Interviewer: The target is a DUF1905 domain-containing protein: MRHSDPMAQFRFEAKVIYWRGPSPFFFVPIPLQHSEEIRRISKVVTYGWGMIPVEAVIGGVVFSTSLFPKNETYLLPLKTNVRRKINVTADDTVSVDMTVHSGAPK
The starting nanobody, numbered sequentially, is: QLQLVESGGGLVQAGGSLRLSCTASGSANWIGWFRQGPGKEREFVAVIYVGIGLTYYVDSVKGRFTISRDNAKNTLYLQMNSLKSEDTAVYYCAAMLEENDYRTQYWGKGTRVTVSS

Here is the predicted structure of the unmutated complex.
Amino acid sequence: MRHSDPMAQFRFEAKVIYWRGPSPFFFVPIPLQHSEEIRRISKVVTYGWGMIPVEAVIGGVVFSTSLFPKNETYLLPLKTNVRRKINVTADDTVSVDMTVHSGAPK
Amino acid sequence: QLQLVESGGGLVQAGGSLRLSCTASGSANWIGWFRQGPGKEREFVAVIYVGIGLTYYVDSVKGRFTISRDNAKNTLYLQMNSLKSEDTAVYYCAAMLEENDYRTQYWGKGTRVTVSS
């Protein structure tokens, strides 16, 4: 199913981090400047859940997921199958091309 | 079909505490609480991403409400402390099975919370 028109687009570099929570998981933290912009549009795109639907491209791999709010920023989750296709681990720097989509049809 | 059953609602005085429970018939990636006050639209309260334990709260309840989960019982909890009259609402448990399938959401029937002054 295709998304509505994009609400915002971002290109940035960041380090992959390893979260040691109840089940360990890998994330790409969204830079603070971009996180502030994303928060301004969050009510339009979250469908009421507070998480931000995105499509991302890293290392030529395209995937869809939701950003998780954390403190003043957001985290981009890298599910195991996606992380293995990208071939990255903690402390690797990745270039991210990310699009936030509107939930409402035009 | 995922089924969600809330319990624990009731009448409580302002400043008091109440713990809501939601039992799920299966697994979901996101599970959380919404509420609908009298004459208001339904609003988000709190969510947990089950696999990693990340939580997120609407600002009006931060520091007062705590979401938690018992994986063995497939049960989600909302501990509500320092309750205010504006917390009066029907509280709904809600779940989303897949992280990008916003159209497939499951909802409980709700449990009523009334906060009296």

Designer: All structures and binding outcomes here are predictions, with no measurements behind them.

Interviewer: What do the nanobody replacements Ile52Met, Gly53Val and Gln105Trp do?

Designer: They are predicted to be harmful, so the starting design remains our template, the best so far. Ile52 packs against target Phe25, Phe27 and Phe68, and Gln105 hydrogen-bonds to target Trp49. No reliable pose shows what their replacements touch.

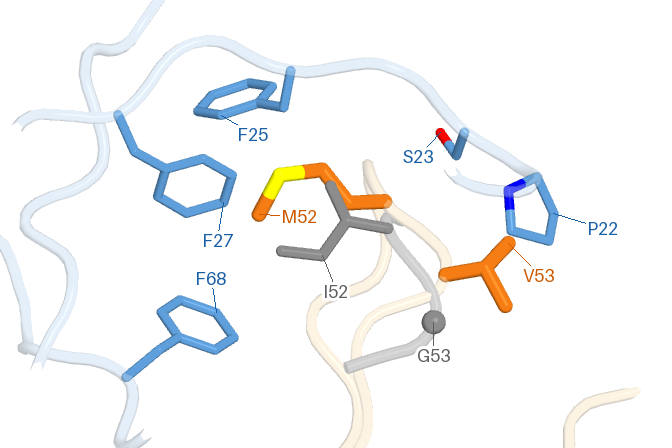
Ile52Met and Gly53Val with target Pro22, Phe25 and Phe27 (old side chains gray, new orange, target blue). Dashes in these pictures mark polar contacts in a single prediction; the text follows the consensus of the predictions, so the two can differ.

Interviewer: And Trp30Asp, Ala95Trp and Glu99Tyr?

Designer: Harmful, by prediction, with no dependable pose. Trp30's packing against target Met51 and Phe68 is given up, along with Glu99's salt bridge to target Lys79. Trp95 may also crowd target Trp49.

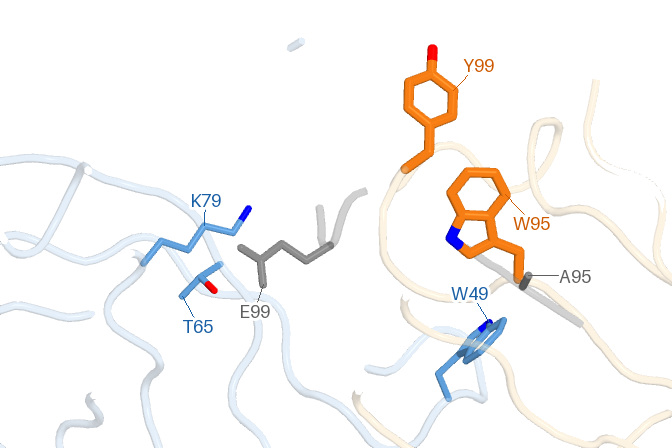
Glu99Tyr and Ala95Trp, laid onto the template's pose, with target Trp49, Thr65 and Lys79.

Interviewer: What about Trp30Ala, Leu97Val and Glu99Arg?

Designer: This design is predicted to be helpful and becomes the template. The pose shifts: Ala30 meets target Trp49, while nanobody Tyr49 hydrogen-bonds to that residue's backbone and gains target Met51 and Pro69. Neither Val97 nor Arg99 makes steady contact, so the repositioning may outweigh the lost salt bridge.

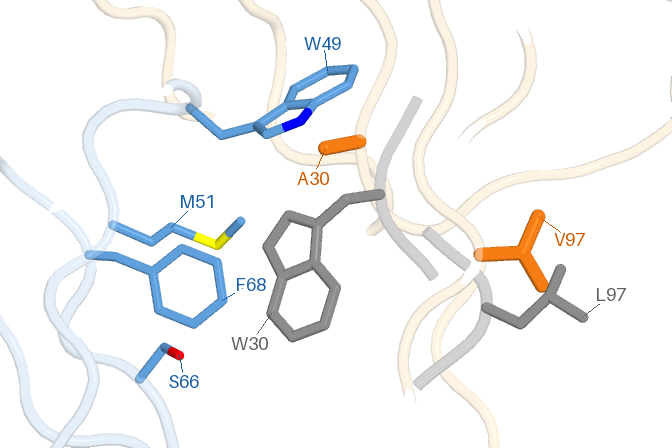
Trp30Ala and Leu97Val with target Trp49, Met51 and Phe68.

Interviewer: How do Ala30Ile, Tyr49Arg and Met96Leu fare?

Designer: They are predicted to be very harmful. All three original residues contact target Trp49, and arginine would bring charge beside nonpolar target Met51 and Phe68. The new arrangement is uncertain.

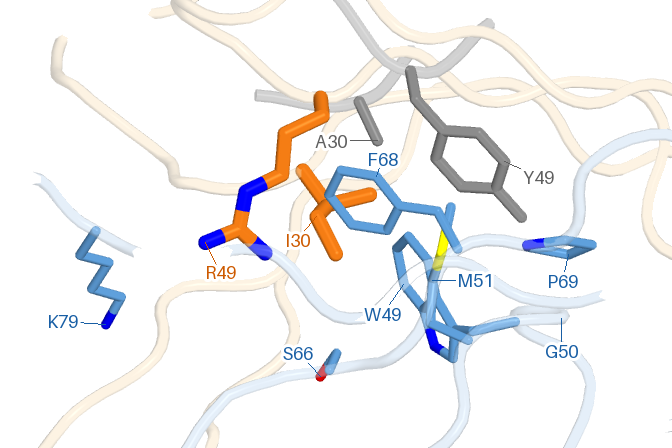
Tyr49Arg and Ala30Ile with target Trp49, Met51 and Phe68.

Interviewer: Ala95Tyr with Gln105Met?

Designer: A harmful pair, in the prediction. Methionine cannot reproduce glutamine's hydrogen bond to target Trp49, and tyrosine may not fit where Ala95 grazes that residue, though no trustworthy pose confirms this.

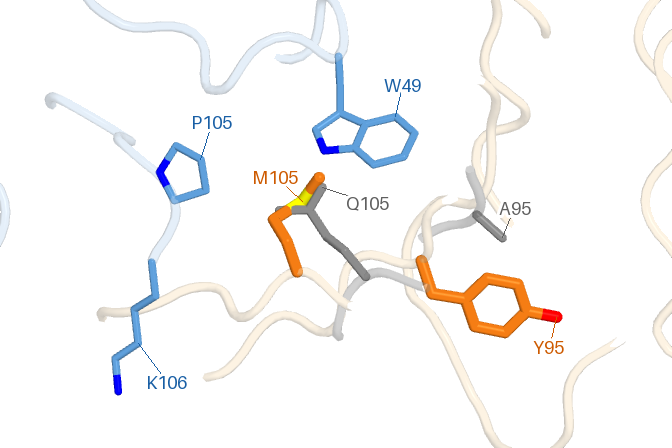
Gln105Met and Ala95Tyr with target Trp49.

Interviewer: What of Ile31Tyr, Ile52Phe and Gln105Leu?

Designer: These are predicted to be harmful. Phe52 keeps the target's phenylalanine patch and reaches its Pro77, but loses its Trp19. Leu105 rests against target Trp49 without the hydrogen bond, while Tyr31, like isoleucine, only brushes it.

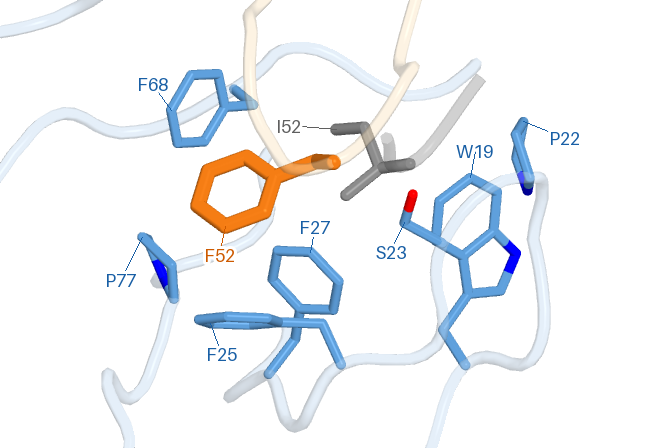
Ile52Phe with target Trp19, Phe25, Phe27, Phe68 and Pro77.

Interviewer: And Ala30Phe, Gly32Ile and Val47Ile?

Designer: The predicted effect is harmful. Ile32 now lies against target Trp49, while positions 30 and 47 move to target Met51 and Phe68. The added bulk probably drives this shift, in which nanobody Tyr49 loses its hydrogen bond.

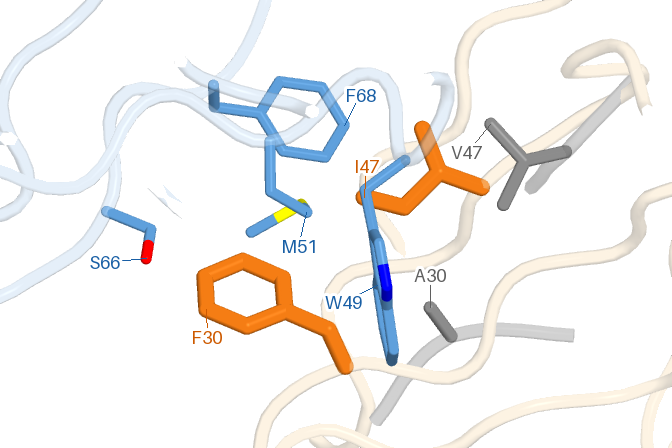
Val47Ile and Ala30Phe with target Trp49, Met51 and Phe68.

Interviewer: How about Ile31Trp, Ala94Met and Gln105Phe?

Designer: Very harmful, the prediction says, and no clear pose emerges. Ala94 and Gln105 sit against target Trp49, with Ile31 nearby, so larger side chains may leave it too little room.

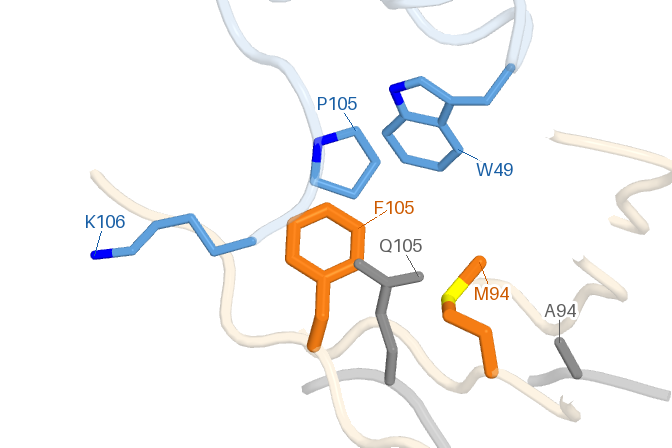
Gln105Phe and Ala94Met with target Trp49.

Interviewer: What happens with Gly51Phe, Ile52Tyr and Gln105Leu?

Designer: They are predicted to be harmless but no improvement, so the template stays. Phe51 adds packing against target Ser23 and Phe25, and Tyr52 reaches target Pro77. That may offset the hydrogen bonds lost to target Ser23, Trp19 and Trp49.

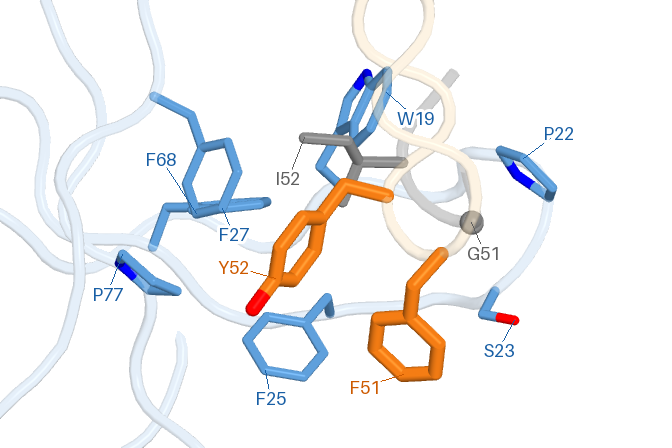
Ile52Tyr and Gly51Phe with target Ser23, Phe25 and Pro77.

Interviewer: Ala94Asn with Ala95Leu?

Designer: This pair is predicted to be very harmful. The pose is unresolved, but both replacements enlarge alanines near target Trp49, suggesting that space there is tight.

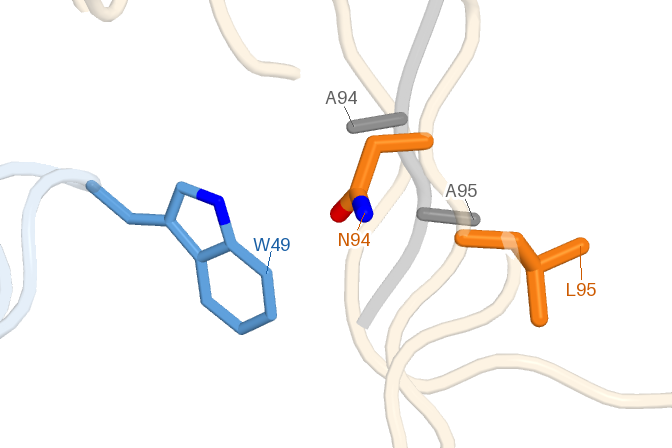
Ala94Asn and Ala95Leu with target Trp49.

Interviewer: And Tyr49Ser, Glu98Trp and Gln105Met?

Designer: Together they are predicted to be severely harmful, leaving no credible pose. Serine lacks the ring that covers target Met51, Phe68 and Pro69, and tryptophan cannot keep Glu98's salt bridge to target Lys79.

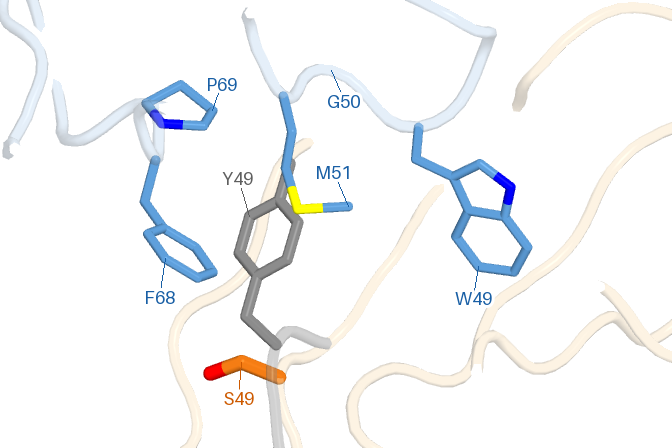
Tyr49Ser, laid onto the template's pose, with target Met51, Phe68 and Pro69.

Interviewer: What do Tyr56Phe, Ala94Ser and Glu98Leu do?

Designer: The computed result is very harmful, with uncertain geometry. Phenylalanine could plausibly preserve Tyr56's packing against target Gly50 and Pro69. A hydroxyl beside target Trp49 and the charge lost opposite target Lys79 are suspects, but neither is isolated.

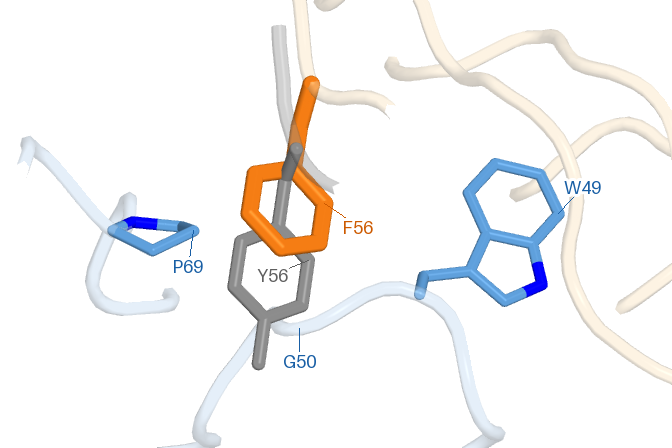
Tyr56Phe with target Gly50 and Pro69.

Interviewer: How about Tyr49Ser, Gly51Arg and Ala94Val?

Designer: These are predicted to be very harmful. Tyr49's ring disappears, valine branches beside target Trp49, and arginine may disturb Gly51's backbone hydrogen bond with target Ser23. The nanobody cannot be placed reliably.

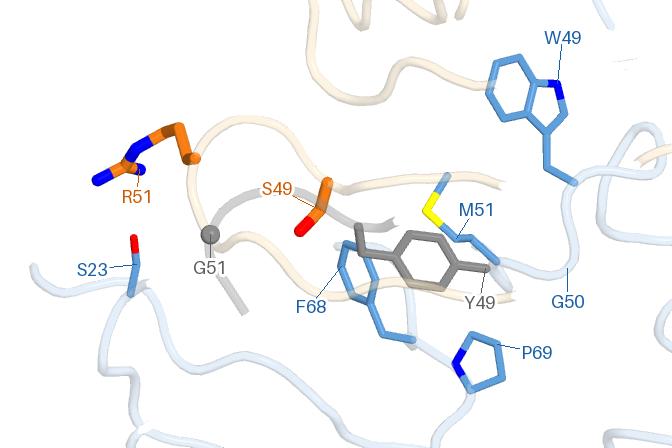
Tyr49Ser and Gly51Arg with target Ser23, Trp49 and Phe68.

Interviewer: Gly32Ser, Tyr49His and Met96Gln?

Designer: Strongly harmful, as modelled, with no settled pose. Nanobody Tyr49 packs against target Met51 and Phe68, and Met96 against target Trp49. More polar replacements probably suit these surfaces poorly.

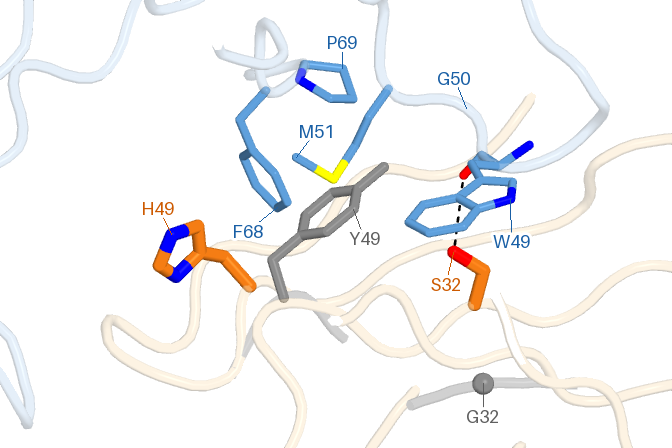
Tyr49His and Gly32Ser with target Trp49, Met51 and Phe68.

Interviewer: And Ile52Pro with Asp101Gly?

Designer: The pair is predicted to be helpful and enters the template. Pro52 retains target Phe25, Phe27 and Phe68, though hydrogen bonds to target Trp19 and Ser23 go. Position 101 has no steady contact before or after. Contacts don't explain the gain; altered loop flexibility might.

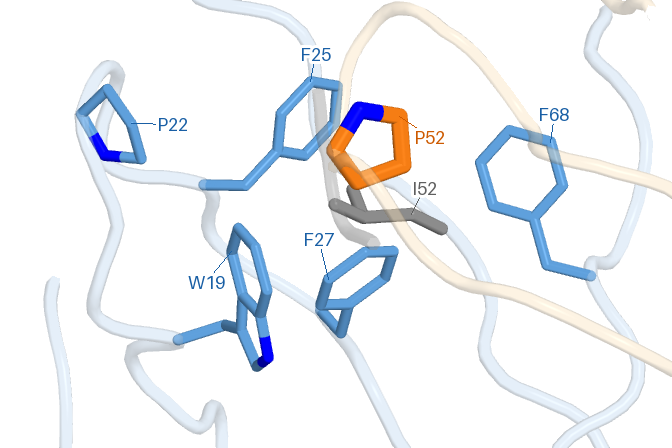
Ile52Pro with target Trp19, Phe25, Phe27 and Phe68.

Interviewer: What of Tyr49Phe, Gly51Lys and Ala94Val?

Designer: This design is predicted to be very harmful. Phenylalanine lacks the hydroxyl for bonding to target Trp49's backbone, and valine may crowd that residue's ring. Without a convincing pose, both remain inferences.

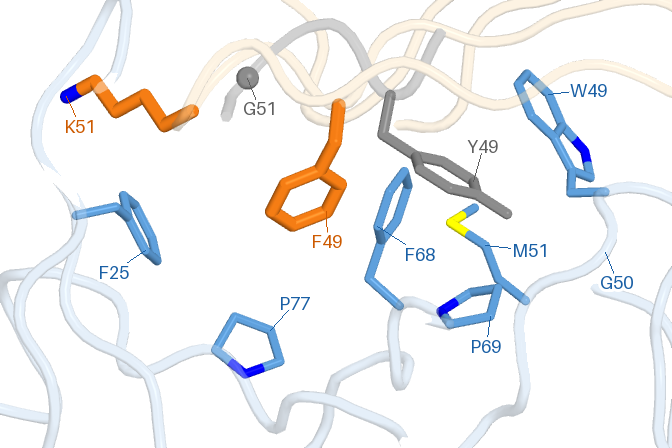
Tyr49Phe and Gly51Lys with target Phe25, Trp49 and Phe68.

Interviewer: How do Asn29Asp, Ala30Trp and Arg99Glu fare?

Designer: They are predicted to be very helpful, and all are carried forward. Position 29, previously without steady contact, forms a salt bridge with target Lys79. Trp30 spans target Tyr47, Trp49, Met51 and Ser66, where alanine reaches only Trp49. Glu99 makes no steady contact, and nanobody Tyr49 loses its hydrogen bond while gaining target Phe27.

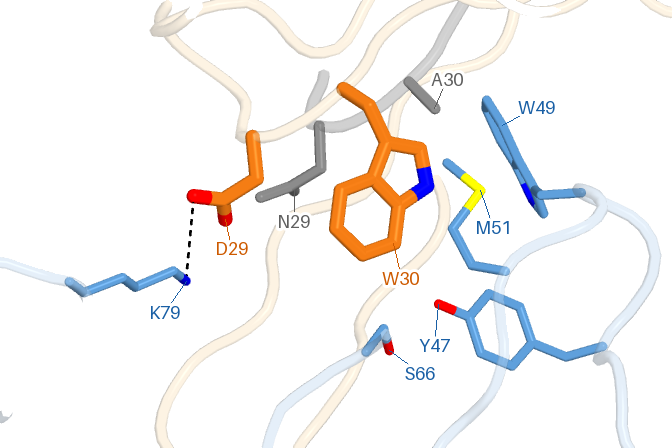
Ala30Trp and Asn29Asp with target Tyr47, Trp49, Met51 and Lys79.

Interviewer: And Gly32Arg, Tyr49Phe and Leu54Val?

Designer: Very harmful, by prediction. Phe49 keeps tyrosine's contacts, but the shorter Val54 loses target Phe27 and Lys70. Arg32 meets target Met51, possibly forcing the shift that takes Trp30 off target Tyr47 and Trp49.

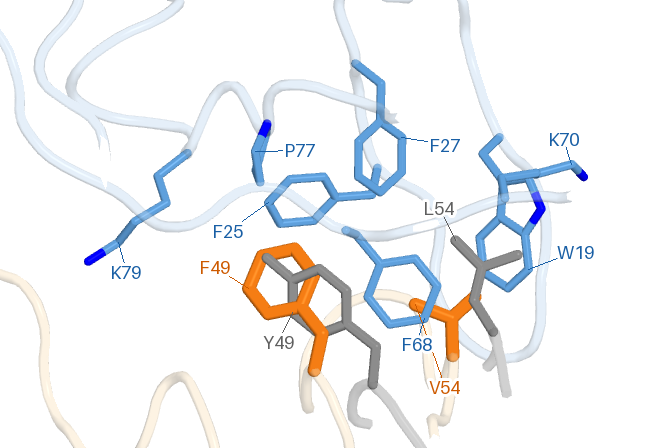
Tyr49Phe and Leu54Val with target Trp19, Phe27, Phe68 and Lys70.

Interviewer: Which design ranks highest overall?

Designer: The one differing from the start by Asn29Asp, Ile52Pro, Leu97Val and Asp101Gly. It is predicted to be far better, with a confidently modelled interface: QLQLVESGGGLVQAGGSLRLSCTASGSADWIGWFRQGPGKEREFVAVIYVGPGLTYYVDSVKGRFTISRDNAKNTLYLQMNSLKSEDTAVYYCAAMVEENGYRTQYWGKGTRVTVSS

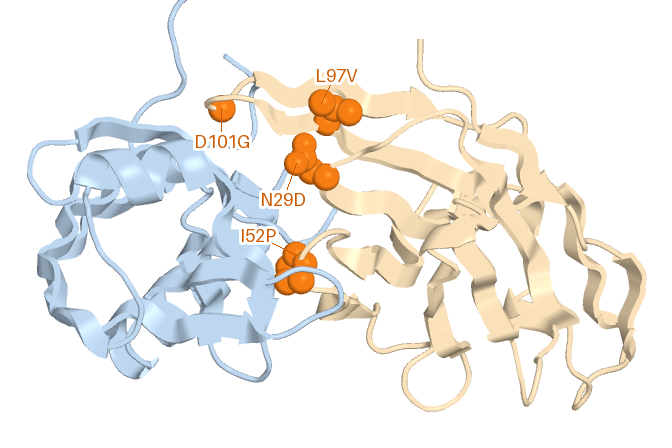
The final complex, target pale blue and nanobody pale orange, with side chains differing from the start as orange spheres.

Interviewer: What does this target want from a binder?

Designer: The predictions favor enclosing target Trp49 with the nanobody's hydrophobic Trp30, Phe34, Phe44, Val47 and Met96, plus hydrogen-bonding Gln105, while Gly32, Ala94 and Ala95 stay small. The target's aromatic patch of Trp19, Phe25, Phe27 and Phe68 suits rings and nonpolar chains: nanobody Tyr49, Pro52, Leu54 and Tyr56. Acids suit the polar edge, with Asp29 pairing with target Lys79 and Glu98 hydrogen-bonding to target Thr65 and Ser66.

The predictions disfavor enlarging nanobody positions 32, 94 or 95, replacing its Tyr49, or making its Glu98 hydrophobic. Because replacements always come in groups, each single-position preference is an inference.